A binder for this two-component system response regulator from Burkholderiales faces a surface where nonpolar side chains lie among charged groups and exposed backbone. It has to cover the greasy parts without stranding polar atoms that would otherwise bond to water. All structures and binding effects described here are predictions, and none has been measured.

Target sequence: MPSALAADSPAPPRLRVLVVDDHPRIREPLAAFLRRQGLEVHTAGDARSVPALLQMHRFDAVVLDVMLPDGDGSRLCPQLQAEHGVPVLLLTARSAIDDRIRGLEQGADDYVTKPFDPRELLARIRAVVRRRQHPGGARPAPVTERTTLGHAQRCFVFAGWRFDAARASLRSPSGALRQLAHTEARLLEVLLHHANTVLSRDQLLDLTRTQGRQGDAAFDRTIDRQISRLRARLQAPEEADAPLLLLTVRGGGYALMASVERVDPARGAACAESAAGPHA

Starting binder, 63 residues: MTIEEKEKELFEKLDEYIKGADLSPNERSQIILDLFKAYFGDDADSLEAQKILGKAAQDFVAN

The two are predicted to dock like this:
């Protein structure tokens, strides 16, 4: 028999997610993105369809718009959690702080404000699922790492810094060029893709794995150390006038807080042009 | 408005919305980001605005 084990092997369990939003311009691109990331995605356009779908399928998470044509979607949260044990993430188009507080009072596991980065939503989905599955701390392998992180758009400008993820090259505001270790560069890329969001240690582990292998245990055990090394680079004394960028959040993980611009390597010649000198 | 006036307004609103409220770190981060964008708009990319964002995040998200 030819070795078709990769094709005939049991597929890793896919996360099954229900996306409930009545706006096709939000629902359809989000579903397509999540499917490309290896998730099984079902969609609904109203709140009344949701109970039947949960009876027919087991979902690992529900992404639920607050504004639905048949009412306030957040009213489903207590029911979904109590009857099905499924984590609920709220999407809100409202910018009002009171709407976010109301969502939490209704028992949502997390929320995201529109417009949102689909990569952030994916990471939040994975985090809430992990918390429900592993109250004792054991972690499943992530499903996929086929995000836009592998695209040519891997150059970033933030707070005077320039970072080329493909080359692991970091240029400081003062012009100093530094070569990052592979694990440091990967972590920084993840933090920049999810700027202004607190990522738990579990979310960071999930986002930094290339294919969800547990065999990358050295990286898993070193996430706090790698954060410390990045912080030292970004907040070094010779860059004393630089903004505070990388925060440790008590009980919540880490955040990179900055206005981030993703740049084309061709237009971002400053990132790639700096590689014309010494190897860092 | 000047950058200093925007900073003052931002921190006053953060005190009002976040101080004493039972909010998760991500909820606080999102409130900061929403208000920061509202007050700073096109100035958000400036070094001065980025310093203010970091200071607000340290005070209201990190503890």
């Amino acid at each position: 028999m030819p070795s078709a084990l990769a094709a005939d092997s049991p597929a890793p369990p896919r996360l099954r997610v229900l996306v409930v939003d009545d706006h096709p311009r939000i629902r359809e691109p989000l579903a397509a993105f999540l499917r490309r990331q290896g998730l099984e995605v079902h969609t609904a356009g109203d709140a009344r369809s949701v109970p039947a779908l949960l009876q027919m399928h087991r979902f690992d998470a529900v992404v639920l718009d607050v504004m639905l044509p048949d009412g306030d979607g957040s009213r489903l949260c207590p029911q979904l959690q109590a009857e099905h044990g499924v984590p609920v993430l709220l999407l809100t188009a409202r910018s009002a702080i009171d709407d976010r507080i109301r969502g939490l009072e209704q028992g949502a596991d997390d929320y995201v404000t529109k417009p949102f980065d689909p990569r952030e939503l994916l990471a939040r989905i994975r985090a809430v699922v992990r918390r429900r599955q592993h109250p004792g701390g054991a972690r499943p392998a992530p499903v996929t790492e086929r995000t836009t992180l592998g695209h040519a758009q891997r150059c970033f400008v933030f707070a005077g810094w320039r970072f080329d993820a493909a080359r692991a090259s970091l240029r400081s505001p003062s012009g100093a060029l530094r070569q990052l270790a592979h694990t440091e560069a990967r972590l920084l890329e993840v933090l920049l893709h999810h700027a202004n969001t607190v990522l738990s240690r579990d979310q960071l582990l999930d986002l930094t794995r290339t294919q969800g292998r547990q065999g990358d245990a050295a990286f898993d055990r070193t996430i706090d150390r790698q954060i410390s090394r990045l912080r030292a680079r970004l907040q070094a004394p010779e860059e004393a006038d630089a903004p505070l960028l990388l925060l440790t959040v008590r009980g919540g993980g880490y955040a990179l807080m900055a206005s981030v611009e993703r740049v084309d390597p061709a237009r971002g010649a400053a990132c790639a042009e700096s590689a014309a000198g010494p190897h860092a | 408005m000047t950058i200093e006036e925007k900073e003052k307004e931002l921190f006053e609103k953060l005190d009002e919305y976040i101080k004493g409220a039972d909010l998760s770190p991500n909820e606080r981060s999102q409130i900061i980001l929403d208000l920061f964008k509202a007050y700073f708009g096109d100035d958000a990319d400036s070094l001065e605005a980025q310093k203010i964002l970091g200071k607000a995040a340290q005070d209201f998200v990190a503890n």

In the starting model, the binder's second helix meets target Asn196 and Val198, while its third runs along target Pro243, Leu247 and Met257 to Ser259. Each design modifies the current lead, and its swaps are carried forward only if it takes over that role. Swapped residues always belong to the binder, and their contact partners to the target.

Swapping Glu27 to Met, in the second helix, leaves predicted affinity about the same. The binder shifts, and packing against target Leu104 gives way to glancing contact with Ala93, Arg100 and Tyr111. The methionine appears to find no snug site.

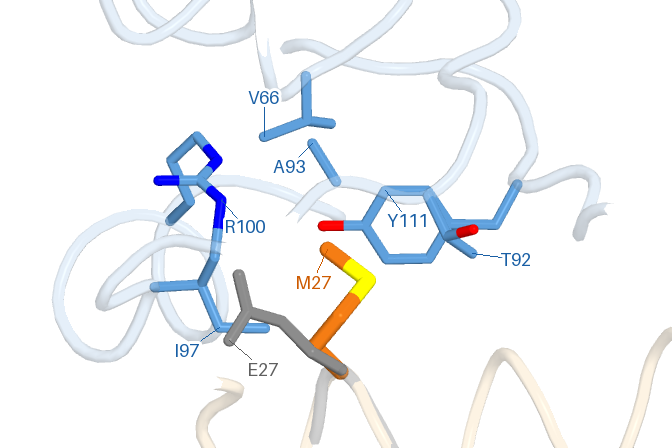
Glu27 to Met near target Ala93, Arg100 and Tyr111, with the old side chain gray, the new one orange and target residues blue. In every panel, a dashed line is a polar contact in that particular model; only those that persist from model to model count as bonds in the text.

A design combining Ile31 to Leu, Leu47 to Arg and Gly54 to Val is predicted to bind worse. Position 31 has no steady partner either way. In the third helix, Arg47 trades packing on target Pro243 for a salt bridge with Glu239, and Val54 packs against Pro243, Leu244 and Leu245. The pose moves, however, and binder Gln50 loses Pro243 while Lys51 loses its salt bridge to Asp241, which may outweigh the gains.

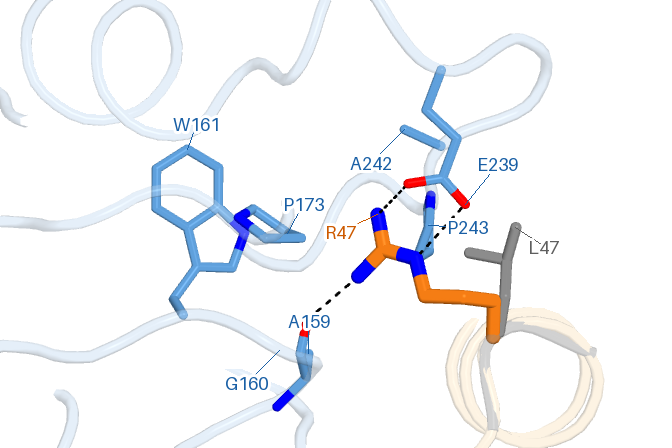
Leu47 to Arg near target Glu239 and Pro243, with the old binder laid onto the new pose.

With Leu47 to Pro and Leu53 to Ala, predicted affinity is far lower. The leucines had covered target Pro243, Met257 and Ala258, and the model can no longer place the binder reliably. Lost nonpolar bulk is a plausible cause, though neither swap is isolated.

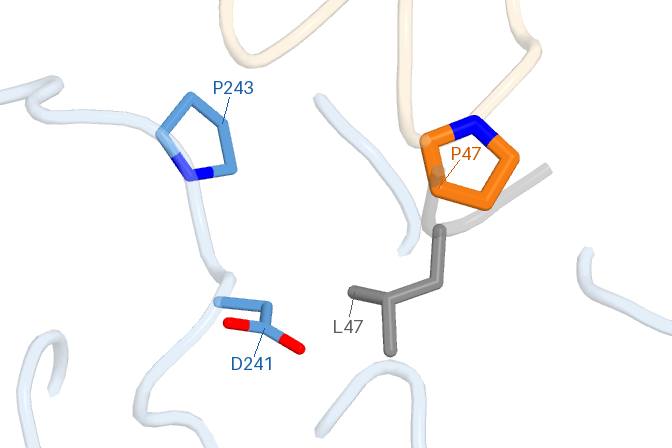
Leu47 to Pro beside target Asp241 and Pro243.

Ser29 to Arg together with Ala57 to Glu also ranks far worse, leaving no dependable pose. Ser29 had bonded to the backbone of target Asn196, and Ala57 had rested on Met257. Larger, charged side chains may not fit this close approach.

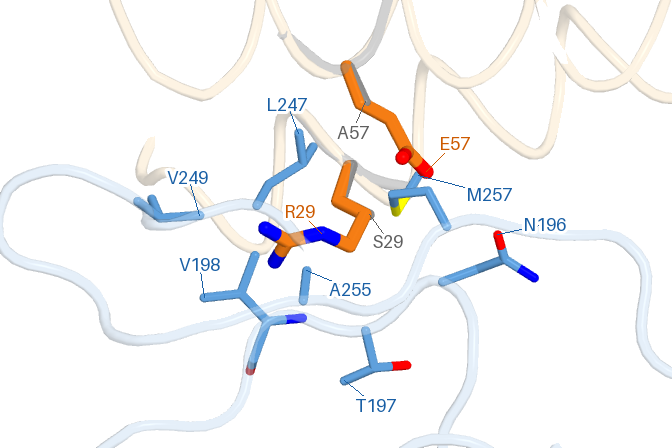
Ser29 to Arg and Ala57 to Glu near target Asn196 and Met257, laid onto the earlier pose.

Gln50 to Pro makes the binder far less likely to bind, by the model, and its placement becomes uncertain. The glutamine had packed against target Ala159, Pro243, Ala258 and Ser259 and bonded to the Ser259 backbone. Proline cannot supply that bond and may also distort the third helix.

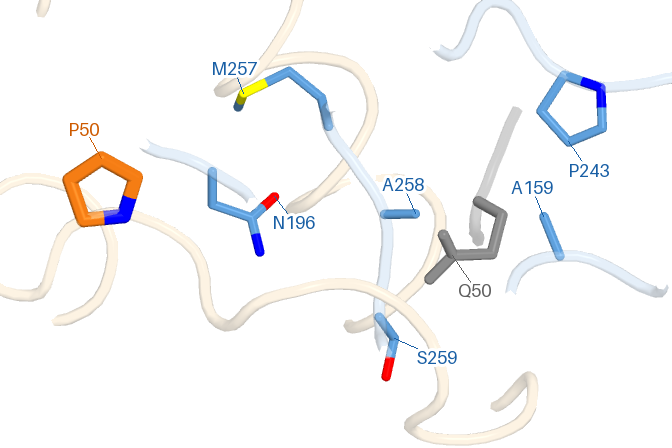
Gln50 to Pro near target Ala159, Pro243 and Ser259, laid onto the earlier pose.

Ser29 to Val is computed to be favorable, and this design becomes the current lead. The hydrogen bond to the backbone of target Asn196 is replaced by packing on Asn196 and Met257, and the shifted pose brings binder Ala62 against Leu247. A compact nonpolar group seems to suit the neighboring methionine better than a hydroxyl does.

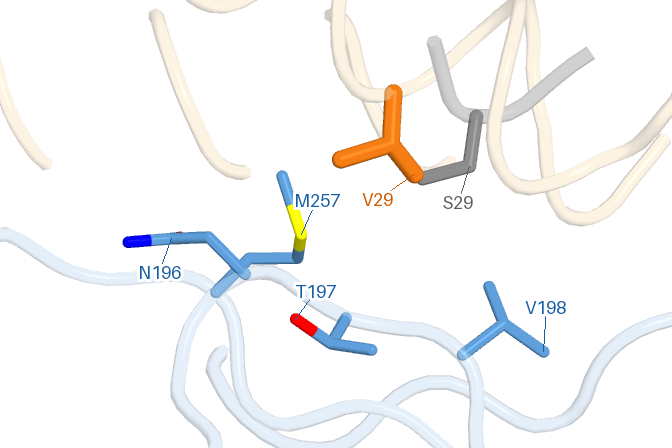
Ser29 to Val among target Asn196, Val198 and Met257.

Leu53 to Val is predicted to bind worse. Leucine lay against target Met257 and Ala258, whereas valine only grazes Met257. As the binder moves, its Gln50 loses both Ala159 and the hydrogen bond to Ser259. The shorter, branched side chain probably supports this part of the interface less well.

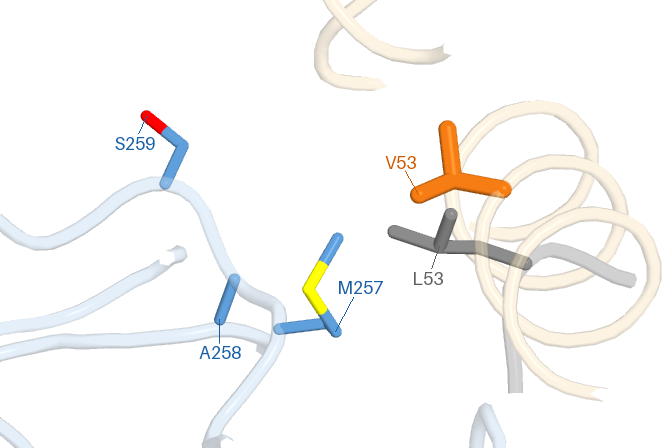
Leu53 to Val facing target Met257, Ala258 and Ser259.

Pairing Asp34 to Glu with Lys51 to Ile makes little difference to the ranking. Neither acid at position 34 has a steady partner. In a shifted pose, Ile51 keeps the packing on target Pro243 but gives up lysine's salt bridge and hydrogen bond to Asp241, suggesting that these polar links are dispensable.

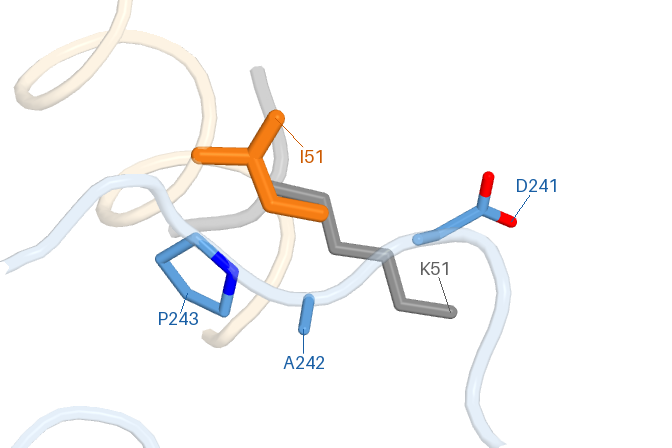
Lys51 to Ile beside target Asp241 and Pro243.

Predicted affinity is higher with Asp34 to Leu and Gly54 to Asn, and both are carried forward. Where aspartate had no lasting contact, Leu34 packs against target Pro29, Leu30 and Pro118, a nonpolar patch well matched to leucine. Gly54 only skimmed Leu244, but Asn54 packs on Leu244 and Leu245 and bonds to the backbone of Leu244 and Met257. The binder repositions, bringing Tyr17 of its first helix onto target Arg25 and Pro29, although Gln50 releases Ser259. Either swap, or both, could account for the gain.

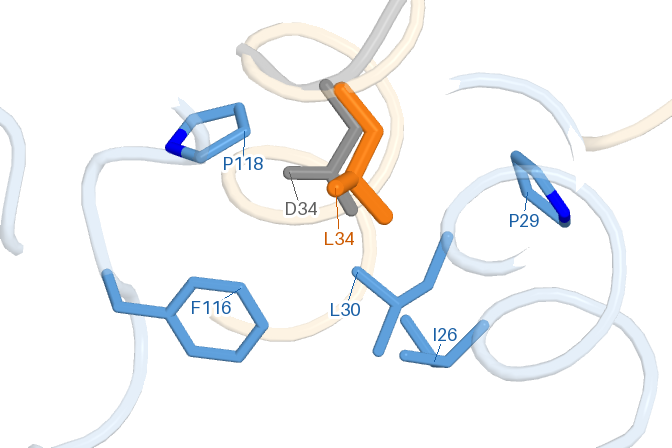
Asp34 to Leu among target Pro29, Leu30 and Pro118, with the old binder laid onto the new pose.

The combination of Leu23 to Tyr, Glu27 to Lys and Val29 to Leu ranks far worse. Loop residue 23 moves from the fringe of target His23 and Arg25 to Glu105, while position 27 exchanges its hydrogen bond with His23 for one to the Leu104 backbone. Leu29 keeps Met257 but leaves Pro115 for Thr197 and Val198. Binder Tyr17 also abandons Arg25 and Pro29 for Ile101, so the penalty may reflect displacement of the whole binder.

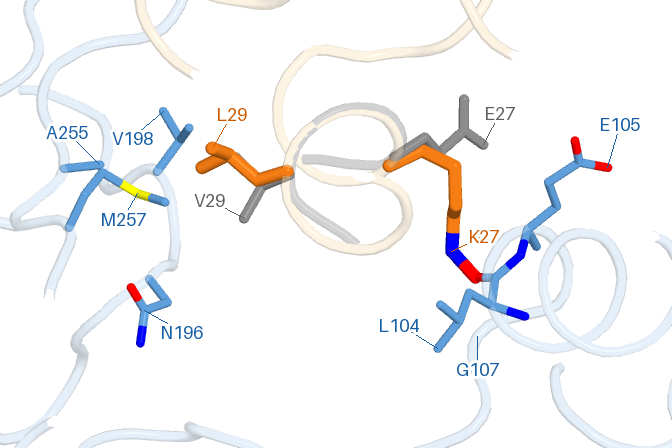
Val29 to Leu and Glu27 to Lys near target Val198, Met257 and Leu104, with the old binder laid onto the new pose.

A design with Lys37 to Phe, Ala38 to Tyr and Leu47 to Ile is predicted to bind better and becomes the current lead. Lys37 had formed a salt bridge with target Asp117 but sat close to the like charge of Arg119. Phe37 packs on both, along with Phe33 and Pro118. Tyr38 retains alanine's backbone hydrogen bond to Arg36 and adds packing on Ala32, Phe33 and Arg36, while residue 47 moves from Pro243 to Ala159. Aromatic cover and relief of charge repulsion are plausible explanations, but the three swaps cannot be credited separately.

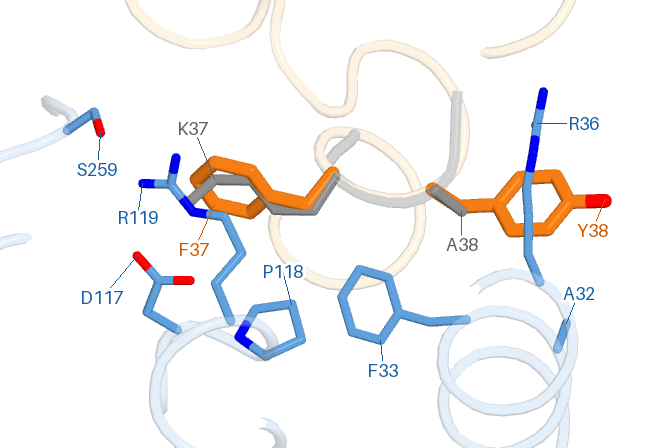
Lys37 to Phe and Ala38 to Tyr near target Phe33, Arg36, Asp117 and Arg119.

Val29 to Leu with Tyr38 to Lys is computed to be unfavorable. Leu29 trades target Asn196 for Thr197 and Val198. Lys38 keeps Ala32 and the backbone bond but no longer packs on Phe33 or Arg36, and it brings a positive charge near that arginine. Leu29 has now appeared in two poorer designs, though never alone.

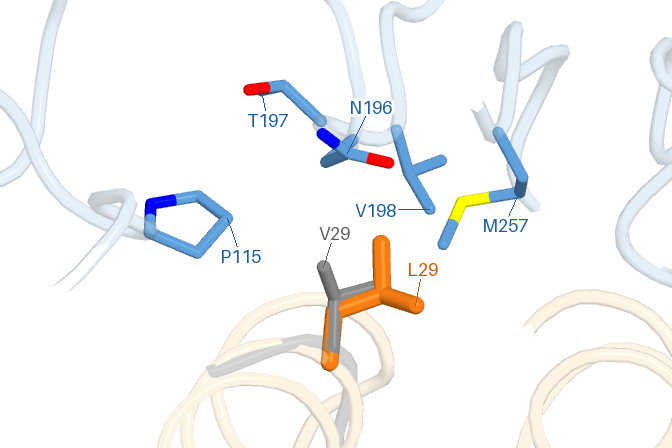
Val29 to Leu among target Pro115, Thr197, Val198 and Met257.

Gln30 to Asn plus Leu53 to Phe leaves predicted affinity essentially unchanged. The shorter amide preserves packing on target Ile26, Pro115 and Phe116, as well as the bond to the Phe116 backbone. Phe53 presses on Asn196 and Met257, which leucine only brushes in the current lead. Binder Asp45 and Gln50 lose their bonds to Ser259, perhaps offsetting this.

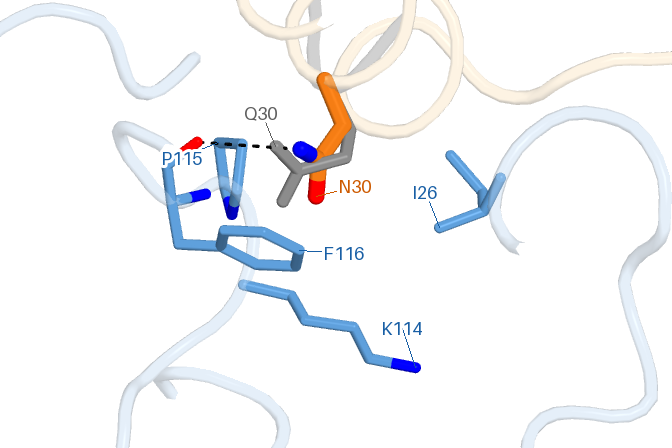
Gln30 to Asn beside target Ile26, Pro115 and Phe116.

Ile47 to Pro ranks about level with the current lead, despite losing contact with target Ala159. Proline is often tolerated near the start of a helix, where this residue sits. The result hints that Ala53 drove the earlier drop involving Pro47, although the background differs.

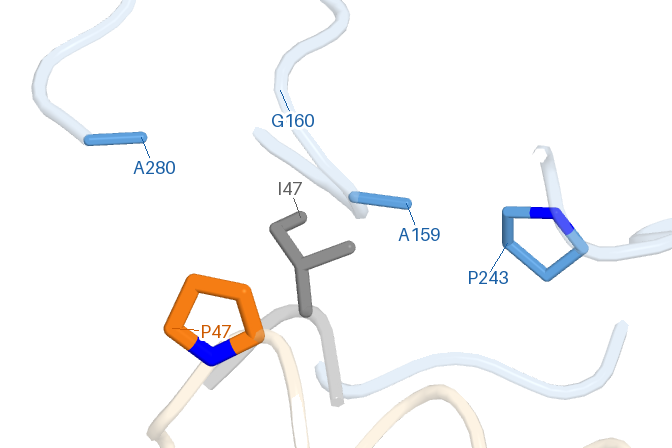
Ile47 to Pro near target Ala159 and Pro243.

Ile18 to Val with Leu53 to Lys has no clear effect on predicted binding. Both residues at position 18, in the first helix, only skim target Arg25. Lys53 touches Asn196, Met257 and Ala258 as lightly as leucine does, and its long hydrocarbon stem may be an adequate substitute.

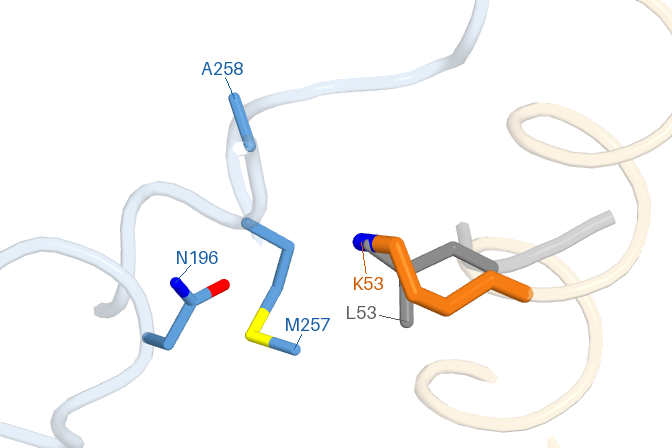
Leu53 to Lys near target Asn196, Met257 and Ala258.

After Tyr17 to Phe, the binder is about as likely to bind, by the model. It loses the hydrogen bond to target Glu28 and the packing on Pro29, but keeps its packing and backbone bond with Arg25. The hydroxyl therefore appears to add little.

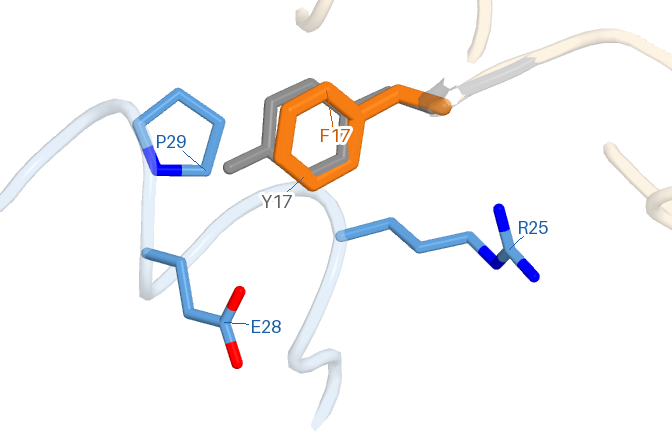
Tyr17 to Phe beside target Arg25, Glu28 and Pro29.

The best design overall carries Ser29 to Val, Asp34 to Leu, Lys37 to Phe, Ala38 to Tyr, Leu47 to Ile and Gly54 to Asn. It is predicted to bind far better than the starting binder, and the model is confident in its interface.

Final binder: MTIEEKEKELFEKLDEYIKGADLSPNERVQIILLLFFYYFGDDADSIEAQKILNKAAQDFVAN

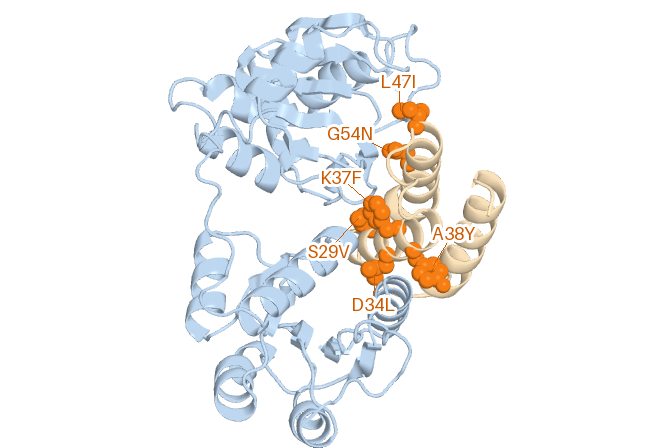
The final complex, with the target pale blue, the binder pale orange and side chains that differ from the start as orange spheres.

The predictions favor a binder whose second helix lays nonpolar side chains on this target: a compact valine at position 29 by target Met257, leucine at 34 by Pro29, Leu30 and Pro118, and aromatic rings at 37 and 38 around Phe33. Of these, only the valine is supported by a single swap. Amides at binder positions 30, 50 and 54 bond to target backbone at Phe116, Ser259 and Met257. Position 53 appears to need length, accepting leucine, phenylalanine or lysine, while position 47 and the hydroxyl at 17 matter less. The predictions disfavor proline at 50 and short side chains at 53. With less certainty, because the swaps came in groups, they also argue against larger residues at 29, glutamate at 57, valine at 54 and lysine at 38.